# Covering a polar, acidic site on a copper-binding protein

How does a small protein grip a surface that offers little in the way of bulky hydrocarbon? The site on this copper ion binding protein from Haloactinopolyspora alba combines acidic helices and a histidine with loops bearing glycine, cysteine and tyrosine. A binder has to compensate for the water it displaces from these groups. All the complexes described here were models, and every binding outcome was a prediction drawn from them.

Target sequence: MTQIPPGRMLALYDDPASCERAAAADHHRVSQERRDMTTTDYSVKGMTCSHCADAVTGEISRIDGVSAVDVDVDSGRVSVTSTAPLDNAAVAAAVDEAGYELQS

Starting 76-residue minibinder: SITMRIFNFAKEQVRKKSELEAKKALKKFWIKNVGVKGFESESDLNAVMDRLVKLMLRSPRKMMKFLRRVMYKILN

Backbone model:
């Protein structure tokens, strides 16, 4: 006796169909975006203060698809959460715009 | 605006002085006109002064952008 639980199929259909008209909230695929998000770690040389970290955060956040940026000033680590992997050239350009250097 | 006054002062100092002397002059000007609010320590203030001078030397546009970000955070 092989049975496919209806709940799994209904959940997939319900999410896309029920959320399509809520474009103003843009919440269709919300669960998929949270599960499909990618976090990439970068190293940035020369950040020495909270204002420095704010500048790097601000420039990286302008890249399309970036949803979160976390900066550890002490280590120079920058963790970027995005809907898809970012082009390293775009990240390097953002870091350079902030006045810093992305480590290769 | 105070932001433009800081920008123009820094521009003048980096043209006429060494980097170290420009930082000292900018710090004195900043404390007089803005104060120390918005910095966690004197070390943070020094780091921002250093960054402003270095950016002014490389790219005044990037310096202004960084300066506006700092001023927005301090004043709001």
């Amino acid at each position: 006796m092989t049975q496919i639980p209806p709940g799994r199929m209904l959940a997939l259909y319900d999410d896309p169909a029920s959320c399509e008209r809520a474009a103003a909230a843009d919440h269709h695929r919300v669960s998929q975006e949270r599960r499909d998000m990618t976090t990439t770690d970068y190293s940035v040389k020369g950040m020495t203060c909270s204002h420095c970290a704010d500048a790097v955060t601000g420039e990286i956040s302008r890249i399309d698809g970036v949803s979160a940026v976390d900066v550890d000033v002490d280590s120079g680590r920058v963790s970027v959460t995005s809907t898809a992997p970012l082009d390293n050239a775009a990240v390097a350009a953002a870091v350079d715009e902030a006045g810093y250097e992305l480590q290769s | 605006s105070i932001t433009m006054r800081i920008f123009n002062f820094a521009k003048e100092q980096v043209r006429k002085k060494s980097e170290l002397e420009a930082k000292k002059a900018l710090k004195k000007f900043w404390i007089k006109n803005v104060g120390v609010k918005g910095f966690e320590s004197e070390s943070d203030l020094n780091a921002v002064m250093d960054r402003l001078v270095k950016l002014m030397l490389r790219s005044p546009r990037k310096m202004m952008k960084f300066l506006r970000r700092v001023m927005y955070k301090i004043l709001n």

Initially, binder helix 3 lay against the target's Cys49, His51, Gly99 and Tyr100, while helix 4 presented basic side chains to its Asp54, Glu59, Asp96 and Glu97. Mutations were always in the binder. Each trial was compared with the best design so far, called the reference, and its mutations were kept only if it came out ahead.

## The helix faces and the preceding loop

In trial 1, Phe66Thr in helix 4 lowered computed binding. The phenyl ring had rested against the target's His51 and Ala55, whereas threonine only grazed its Ala98. The binder shifted, and its Asp44 found a hydrogen bond to target Ser50, but this apparently could not compensate for a small, branched side chain replacing a broad nonpolar one.

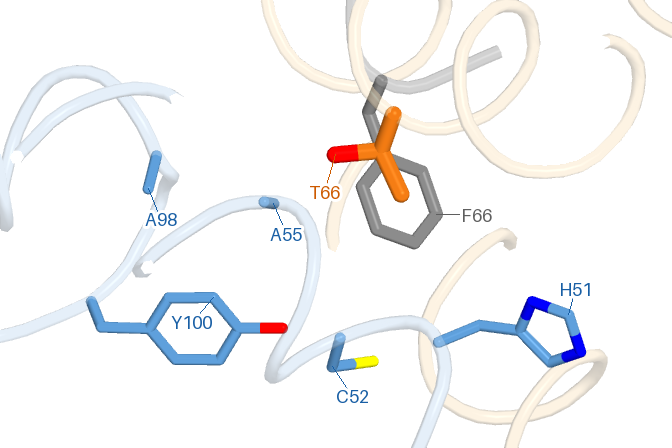
Phe66Thr near target His51, Ala55 and Ala98, with the old side chain gray, the new one orange and target residues blue. The close-ups each come from a single predicted structure, whose polar contacts are dashed; the text counts only contacts that most of the models share.

Trial 2, Glu40Ile/Leu55Met, came out ahead in the prediction and became the reference. Loop residue 40 made no lasting contact in either form. In helix 3, methionine brushed target Ala98 as well as the Gly99 that leucine had skimmed. The binder's Asp44 gained hydrogen bonds to target Ser50, and its Val48 met target Cys49. Flexible methionine may have settled better against this shallow surface, though neither mutation was tested alone.

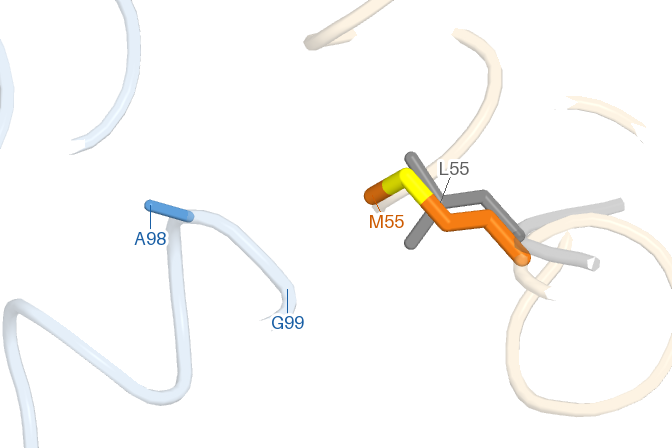
Leu55Met beside target Ala98 and Gly99.

Predicted affinity fell steeply with Met55Glu/Arg69Ala in trial 3, and the binder could not be placed reliably. Arg69, in helix 4, had lain across target Asp54 and Ala55 and formed a salt bridge with Glu59. Removing that positive charge and adding a negative one could both have been costly against an acidic site.

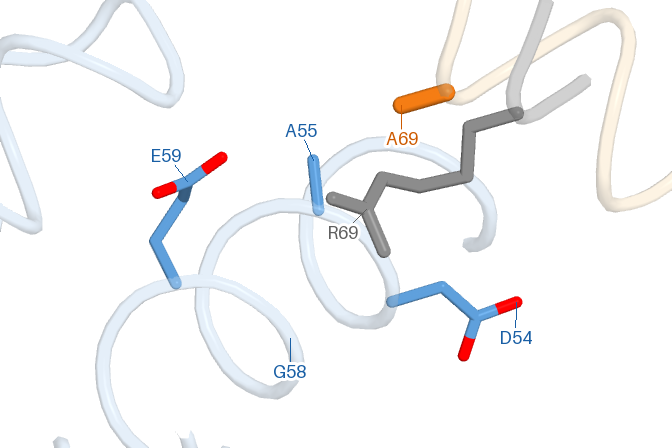
Arg69Ala with target Asp54, Ala55 and Glu59.

## Helix 3 and the glycine–tyrosine loop

Asp44Ser/Ala47Val/Arg51Lys made trial 4 a much poorer predicted binder, with no dependable docking. These helix 3 residues had all touched the target: Asp44 at Ser50, Ala47 at Thr48 and Cys49, and Arg51 through hydrogen bonds to Tyr100 and the backbone of Gly46 and Gly99. The loss could not be assigned to any one mutation.

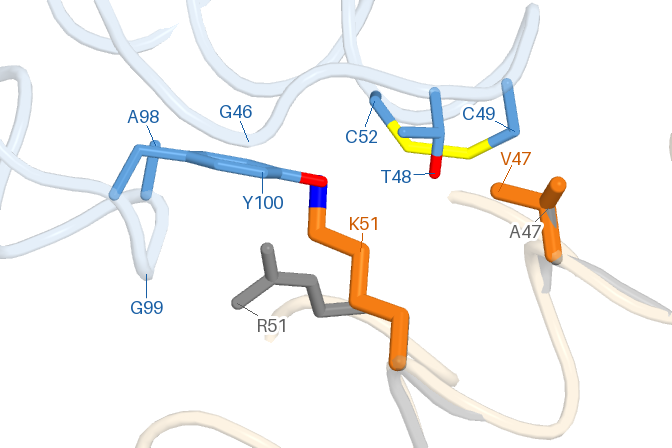
Arg51Lys and Ala47Val, overlaid on the earlier pose, near target Thr48, Cys49, Gly99 and Tyr100.

With Arg51Gln alone, in trial 5, computed binding went up, giving a new reference. Glutamine kept the hydrogen bond to the target's Gly99 backbone and still leaned on Tyr100, but gave up the bonds to Gly46 and Tyr100. Arginine had formed no salt bridge here, so a neutral amide may have supplied the useful contacts without the cost of stripping water from a charge.

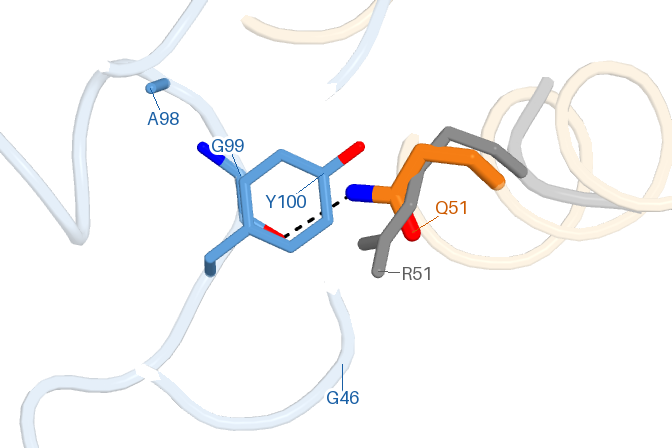
Arg51Gln with target Gly46, Gly99 and Tyr100.

## The acidic patches and the neighbouring loop

Trial 6, Lys62His in helix 4, came out far behind in the prediction. Histidine still touched target Glu97 but lost lysine's salt bridge to Asp96, as might be expected of a shorter, mostly neutral side chain. The binder's Arg58 picked up Asp96 and its Phe66 reached target Cys52, without rescuing the design.

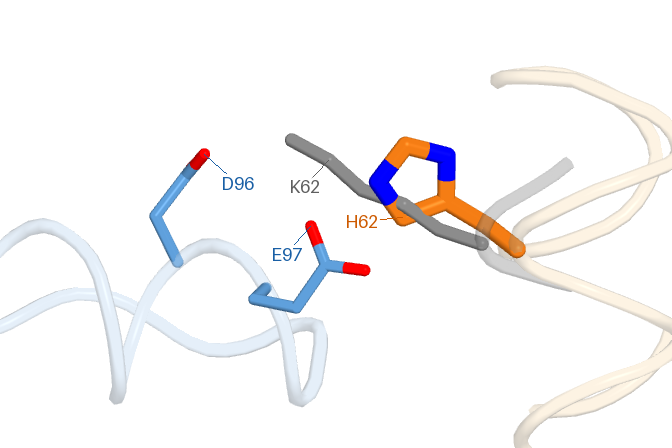
Lys62His facing target Asp96 and Glu97.

Computed binding also dropped sharply in trial 7, with Ala47Leu/Arg69Gln. Leucine retained alanine's contacts with target Thr48 and Cys49, but glutamine scarcely reached Ala55 and Glu59, and binder Met55 lost its seat on target Gly99. The missing salt bridge to Glu59 was a likely cause, although crowding by leucine could have contributed.

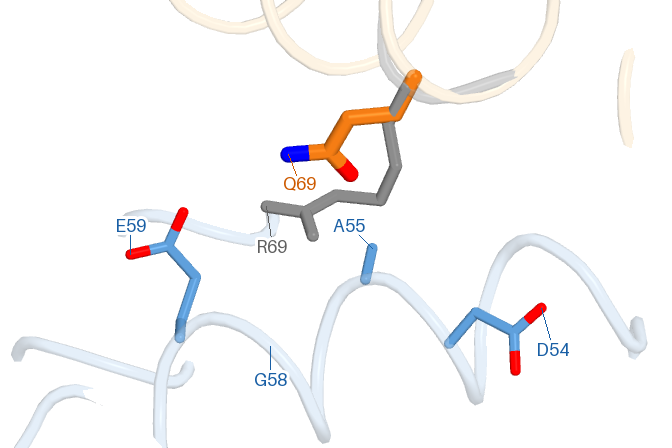
Arg69Gln near target Ala55 and Glu59.

Gln51Arg/Arg58Thr, in trial 8, was a poorer predicted binder. Arginine regained its hydrogen bond to target Tyr100, and binder Lys62 added one to the target's Asp96 backbone, while Met55 slipped off target Gly99. Position 58, in helix 3, had no persistent partner either way. As in trial 5, more hydrogen bonds did not mean a better design.

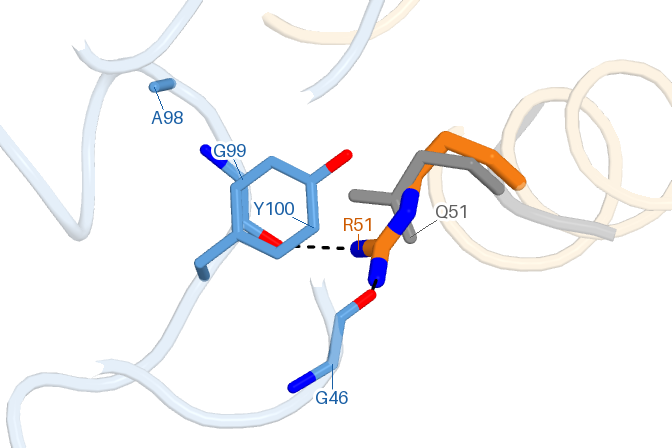
Gln51Arg beside target Gly46, Gly99 and Tyr100.

In trial 9, Lys65Ala caused a large fall in predicted affinity. This helix 4 lysine had bridged target Glu59 and Glu97, and alanine reached neither. The lysine had also sat near the like charge of the target's Arg62, but pairing with the carboxylates evidently outweighed that repulsion.

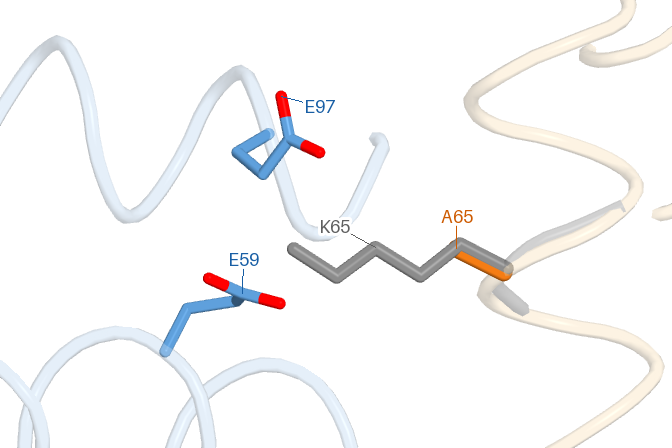
Lys65Ala with target Glu59 and Glu97.

Asp44His/Gln51Asn finished well behind in the prediction for trial 10, leaving the binder's position uncertain. Asp44 had hydrogen-bonded to the target's Ser50 backbone, and Gln51 to that of Gly99. Asparagine carries the same amide on a shorter stalk and may have fallen short, but histidine at 44 could equally have been responsible.

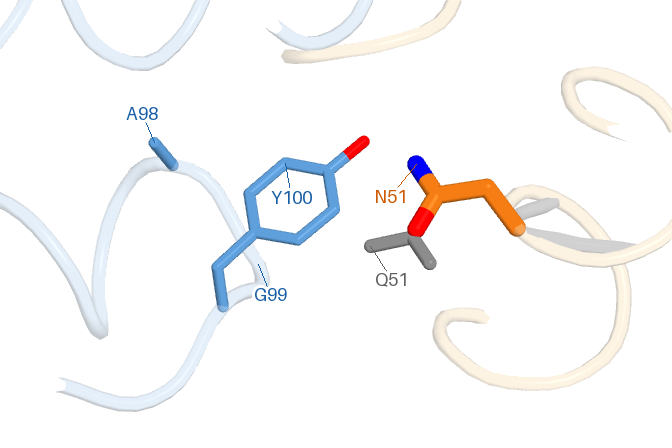
Gln51Asn, overlaid on the earlier pose, near target Gly99 and Tyr100.

Trial 11 made the single mutation Arg69Leu, and computed binding went down markedly. Leucine lay against target Asp54 and Ala55 but could not pair with Glu59. Elsewhere, binder Val48 lost touch with target His51, while Arg58 gained a salt bridge to target Asp96. Nonpolar contact at 69 seemed an inadequate substitute for charge.

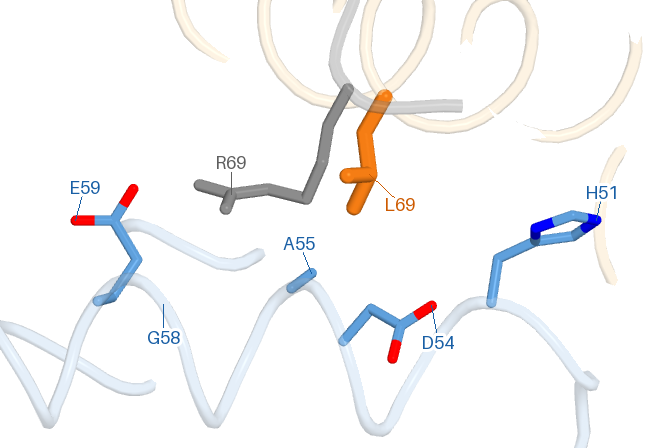
Arg69Leu among target Asp54, Ala55 and Glu59.

Gln51Arg/Met55Leu/Arg58Lys gave a far poorer predicted binder in trial 12. Arginine again hydrogen-bonded to target Tyr100, leucine only skimmed the Gly99 that methionine had covered, and residue 58 stayed unengaged. The result fitted a preference for glutamine at 51 and methionine at 55, though these small contact changes hardly explained its size.

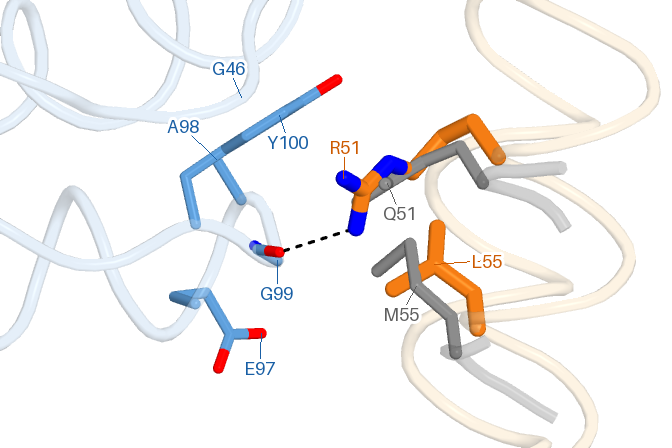
Gln51Arg and Met55Leu along target Ala98, Gly99 and Tyr100.

## Around the target's histidine and its acidic neighbours

Predicted affinity collapsed in trial 13 with Phe39Lys/Met55Asn/Val70Gln, and no convincing complex emerged. Phe39 in the loop and Val70 in helix 4 had flanked target His51, while Met55 covered Gly99. Making them all polar probably removed too much of the interface's nonpolar surface.

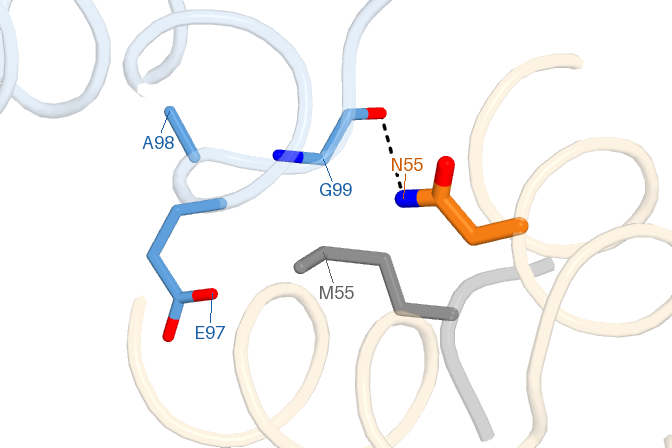
Met55Asn near target Ala98 and Gly99.

Trial 14 combined Ile40Glu/Ala47Val/Lys73Arg, and predicted affinity rose, making this the reference. Residue 40 reverted to glutamate, still without a stable contact, and Val47 touched target Thr48 but not Cys49. In helix 4, Lys73 had contacted target His51 and formed a salt bridge with Asp54. Arginine gave up that bridge, instead hydrogen-bonding to Ser50 and His51 and lying against both of them and Asp54. Its flat guanidinium group plausibly suited this polar ridge, though the gain belonged to the mutations together.

Nearby contacts rearranged too. Binder Asp44 traded target Ser50 for Cys49, which Val48 released, while Phe66 reached target Tyr100 and Arg69 settled against Glu59.

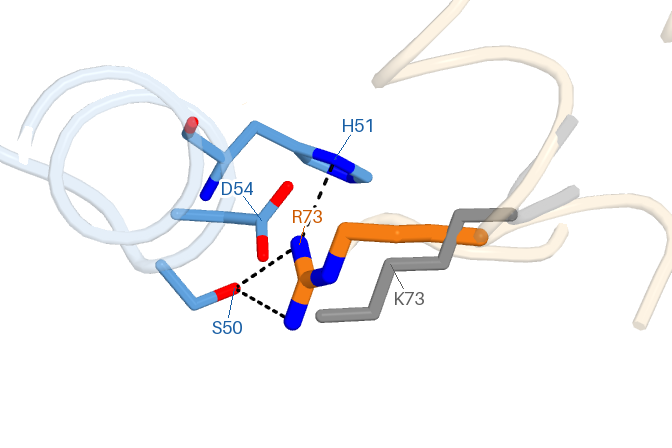
Lys73Arg with target Ser50, His51 and Asp54.

In trial 15, Gln51Arg/Lys62Ala/Arg69Asn fell far behind in the prediction, with no trustworthy placement. Besides replacing the amide at target Gly99, it removed the charges that had paired with Asp96 and Glu59. Single mutations at 62 and 69 had already proved costly, so the arginine at 51 was not needed to explain the loss.

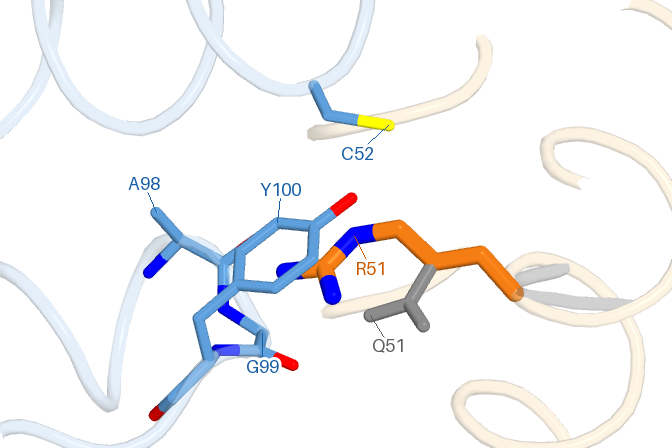
Gln51Arg, overlaid on the earlier pose, beside target Gly99 and Tyr100.

Computed binding went down heavily with Asp44Asn/Arg61Ile/Arg73Phe in trial 16, and the docking was again unresolved. Asp44 had touched target Cys49, Arg61 in helix 4 had paired with Glu97, and Arg73 had hydrogen-bonded to Ser50 and His51. Isoleucine and phenylalanine could reproduce none of that polar chemistry, a plausible reason for the drop.

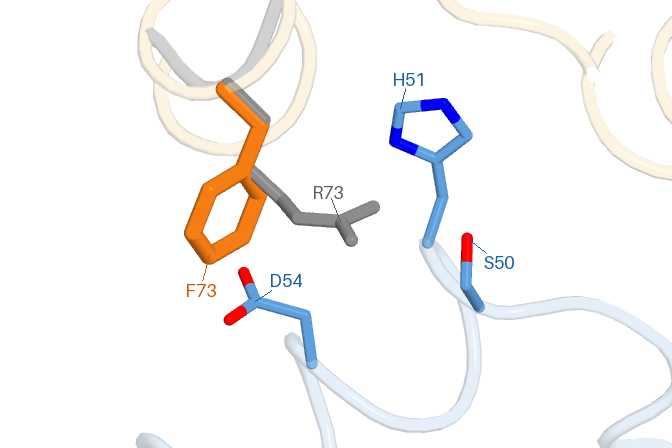
Arg73Phe, overlaid on the earlier pose, near target Ser50, His51 and Asp54.

Trial 17, Gln51Ala/Arg69Tyr, was a much poorer predicted binder and lacked a reliable orientation. Alanine could not supply glutamine's hydrogen bond to target Gly99 or match its reach over Tyr100. Tyrosine offered bulk at 69 but no positive charge for target Glu59. Either loss may have mattered.

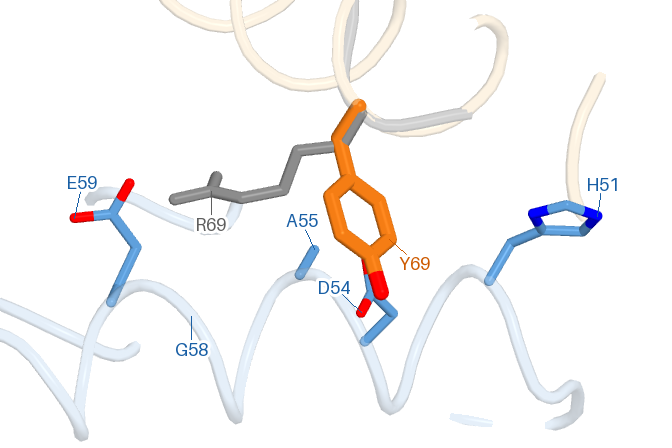
Arg69Tyr, overlaid on the earlier pose, with target Asp54, Ala55 and Glu59.

The loop mutation Phe39Leu sharply lowered predicted affinity in trial 18. Leucine still touched target His51, and target Cys49 merely changed partners, from binder Asp44 to Val47. These contacts did not account for so large a fall. Perhaps an aromatic face fitted the imidazole better, or held the binder's loop in shape.

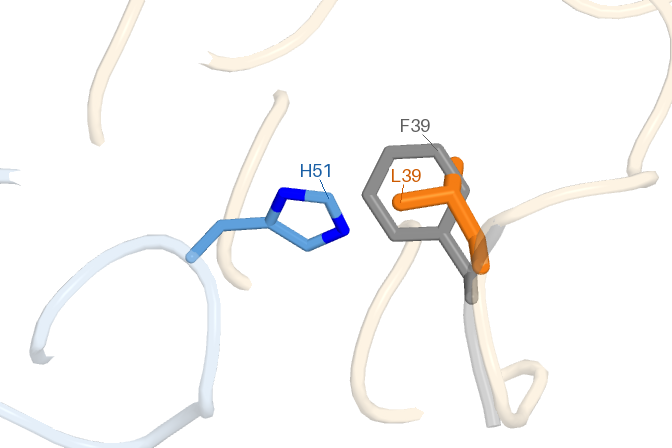
Phe39Leu against target His51.

With Lys65Val/Arg69Phe, trial 19 came out a long way behind in the prediction, without a credible bound arrangement. Both original residues had formed salt bridges with target Glu59, and Lys65 also with Glu97. Hydrophobic replacements presumably left Glu59 with no compensating charge.

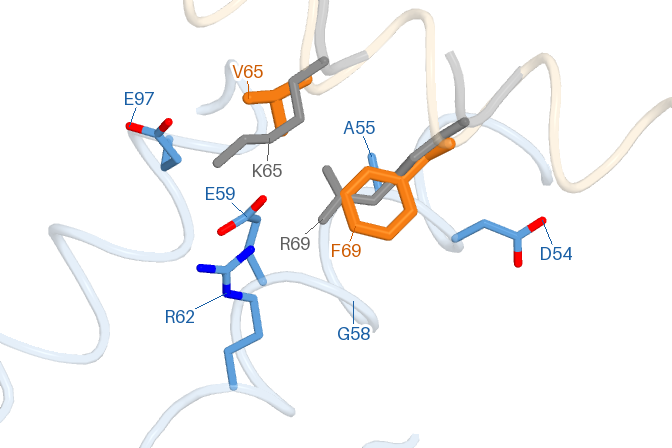
Lys65Val and Arg69Phe near target Glu59, Arg62 and Glu97.

## The whole interface

The best design was that of trial 14, which differed from the start by Ala47Val/Arg51Gln/Leu55Met/Lys73Arg. It was a far better predicted binder than the starting design, with a confidently modelled interface.

Final sequence: SITMRIFNFAKEQVRKKSELEAKKALKKFWIKNVGVKGFESESDLNVVMDQLVKMMLRSPRKMMKFLRRVMYRILN

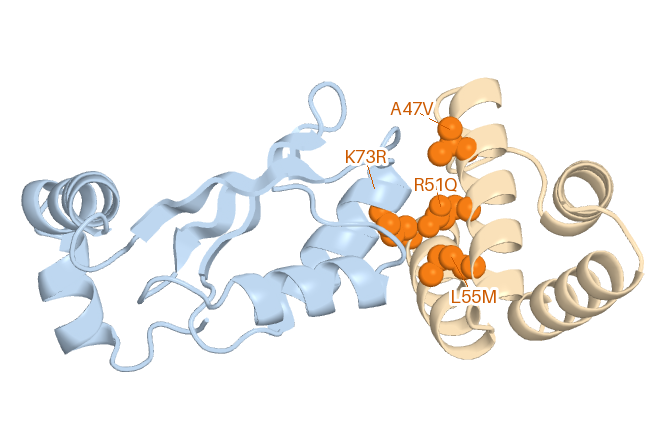
The final complex, with the target pale blue, the binder pale orange and side chains differing from the start as orange spheres.

The predictions favored long, positively charged side chains along binder helix 4: Lys62 for target Asp96, Lys65 between Glu59 and Glu97, and Arg69 for Glu59. Each was supported by a single mutation. Arg61 also paired with target Glu97 but was never tested alone.

They favored aromatic rings too, with Phe39 against target His51 and Phe66 over Ala55 and Tyr100, while the binder's Val48 and Val70 completed the nonpolar contact around the histidine. At the target's Gly99 and Tyr100, neutral Gln51 was preferred to arginine. Met55, Val47 and the hydrogen-bonding Arg73 belonged to favorable combinations, so their individual worth was less certain.

The changes to avoid, on these predictions, were neutralizing the basic residues that faced the carboxylates, replacing the phenylalanines with smaller side chains, and assuming that an extra hydrogen bond would improve the design.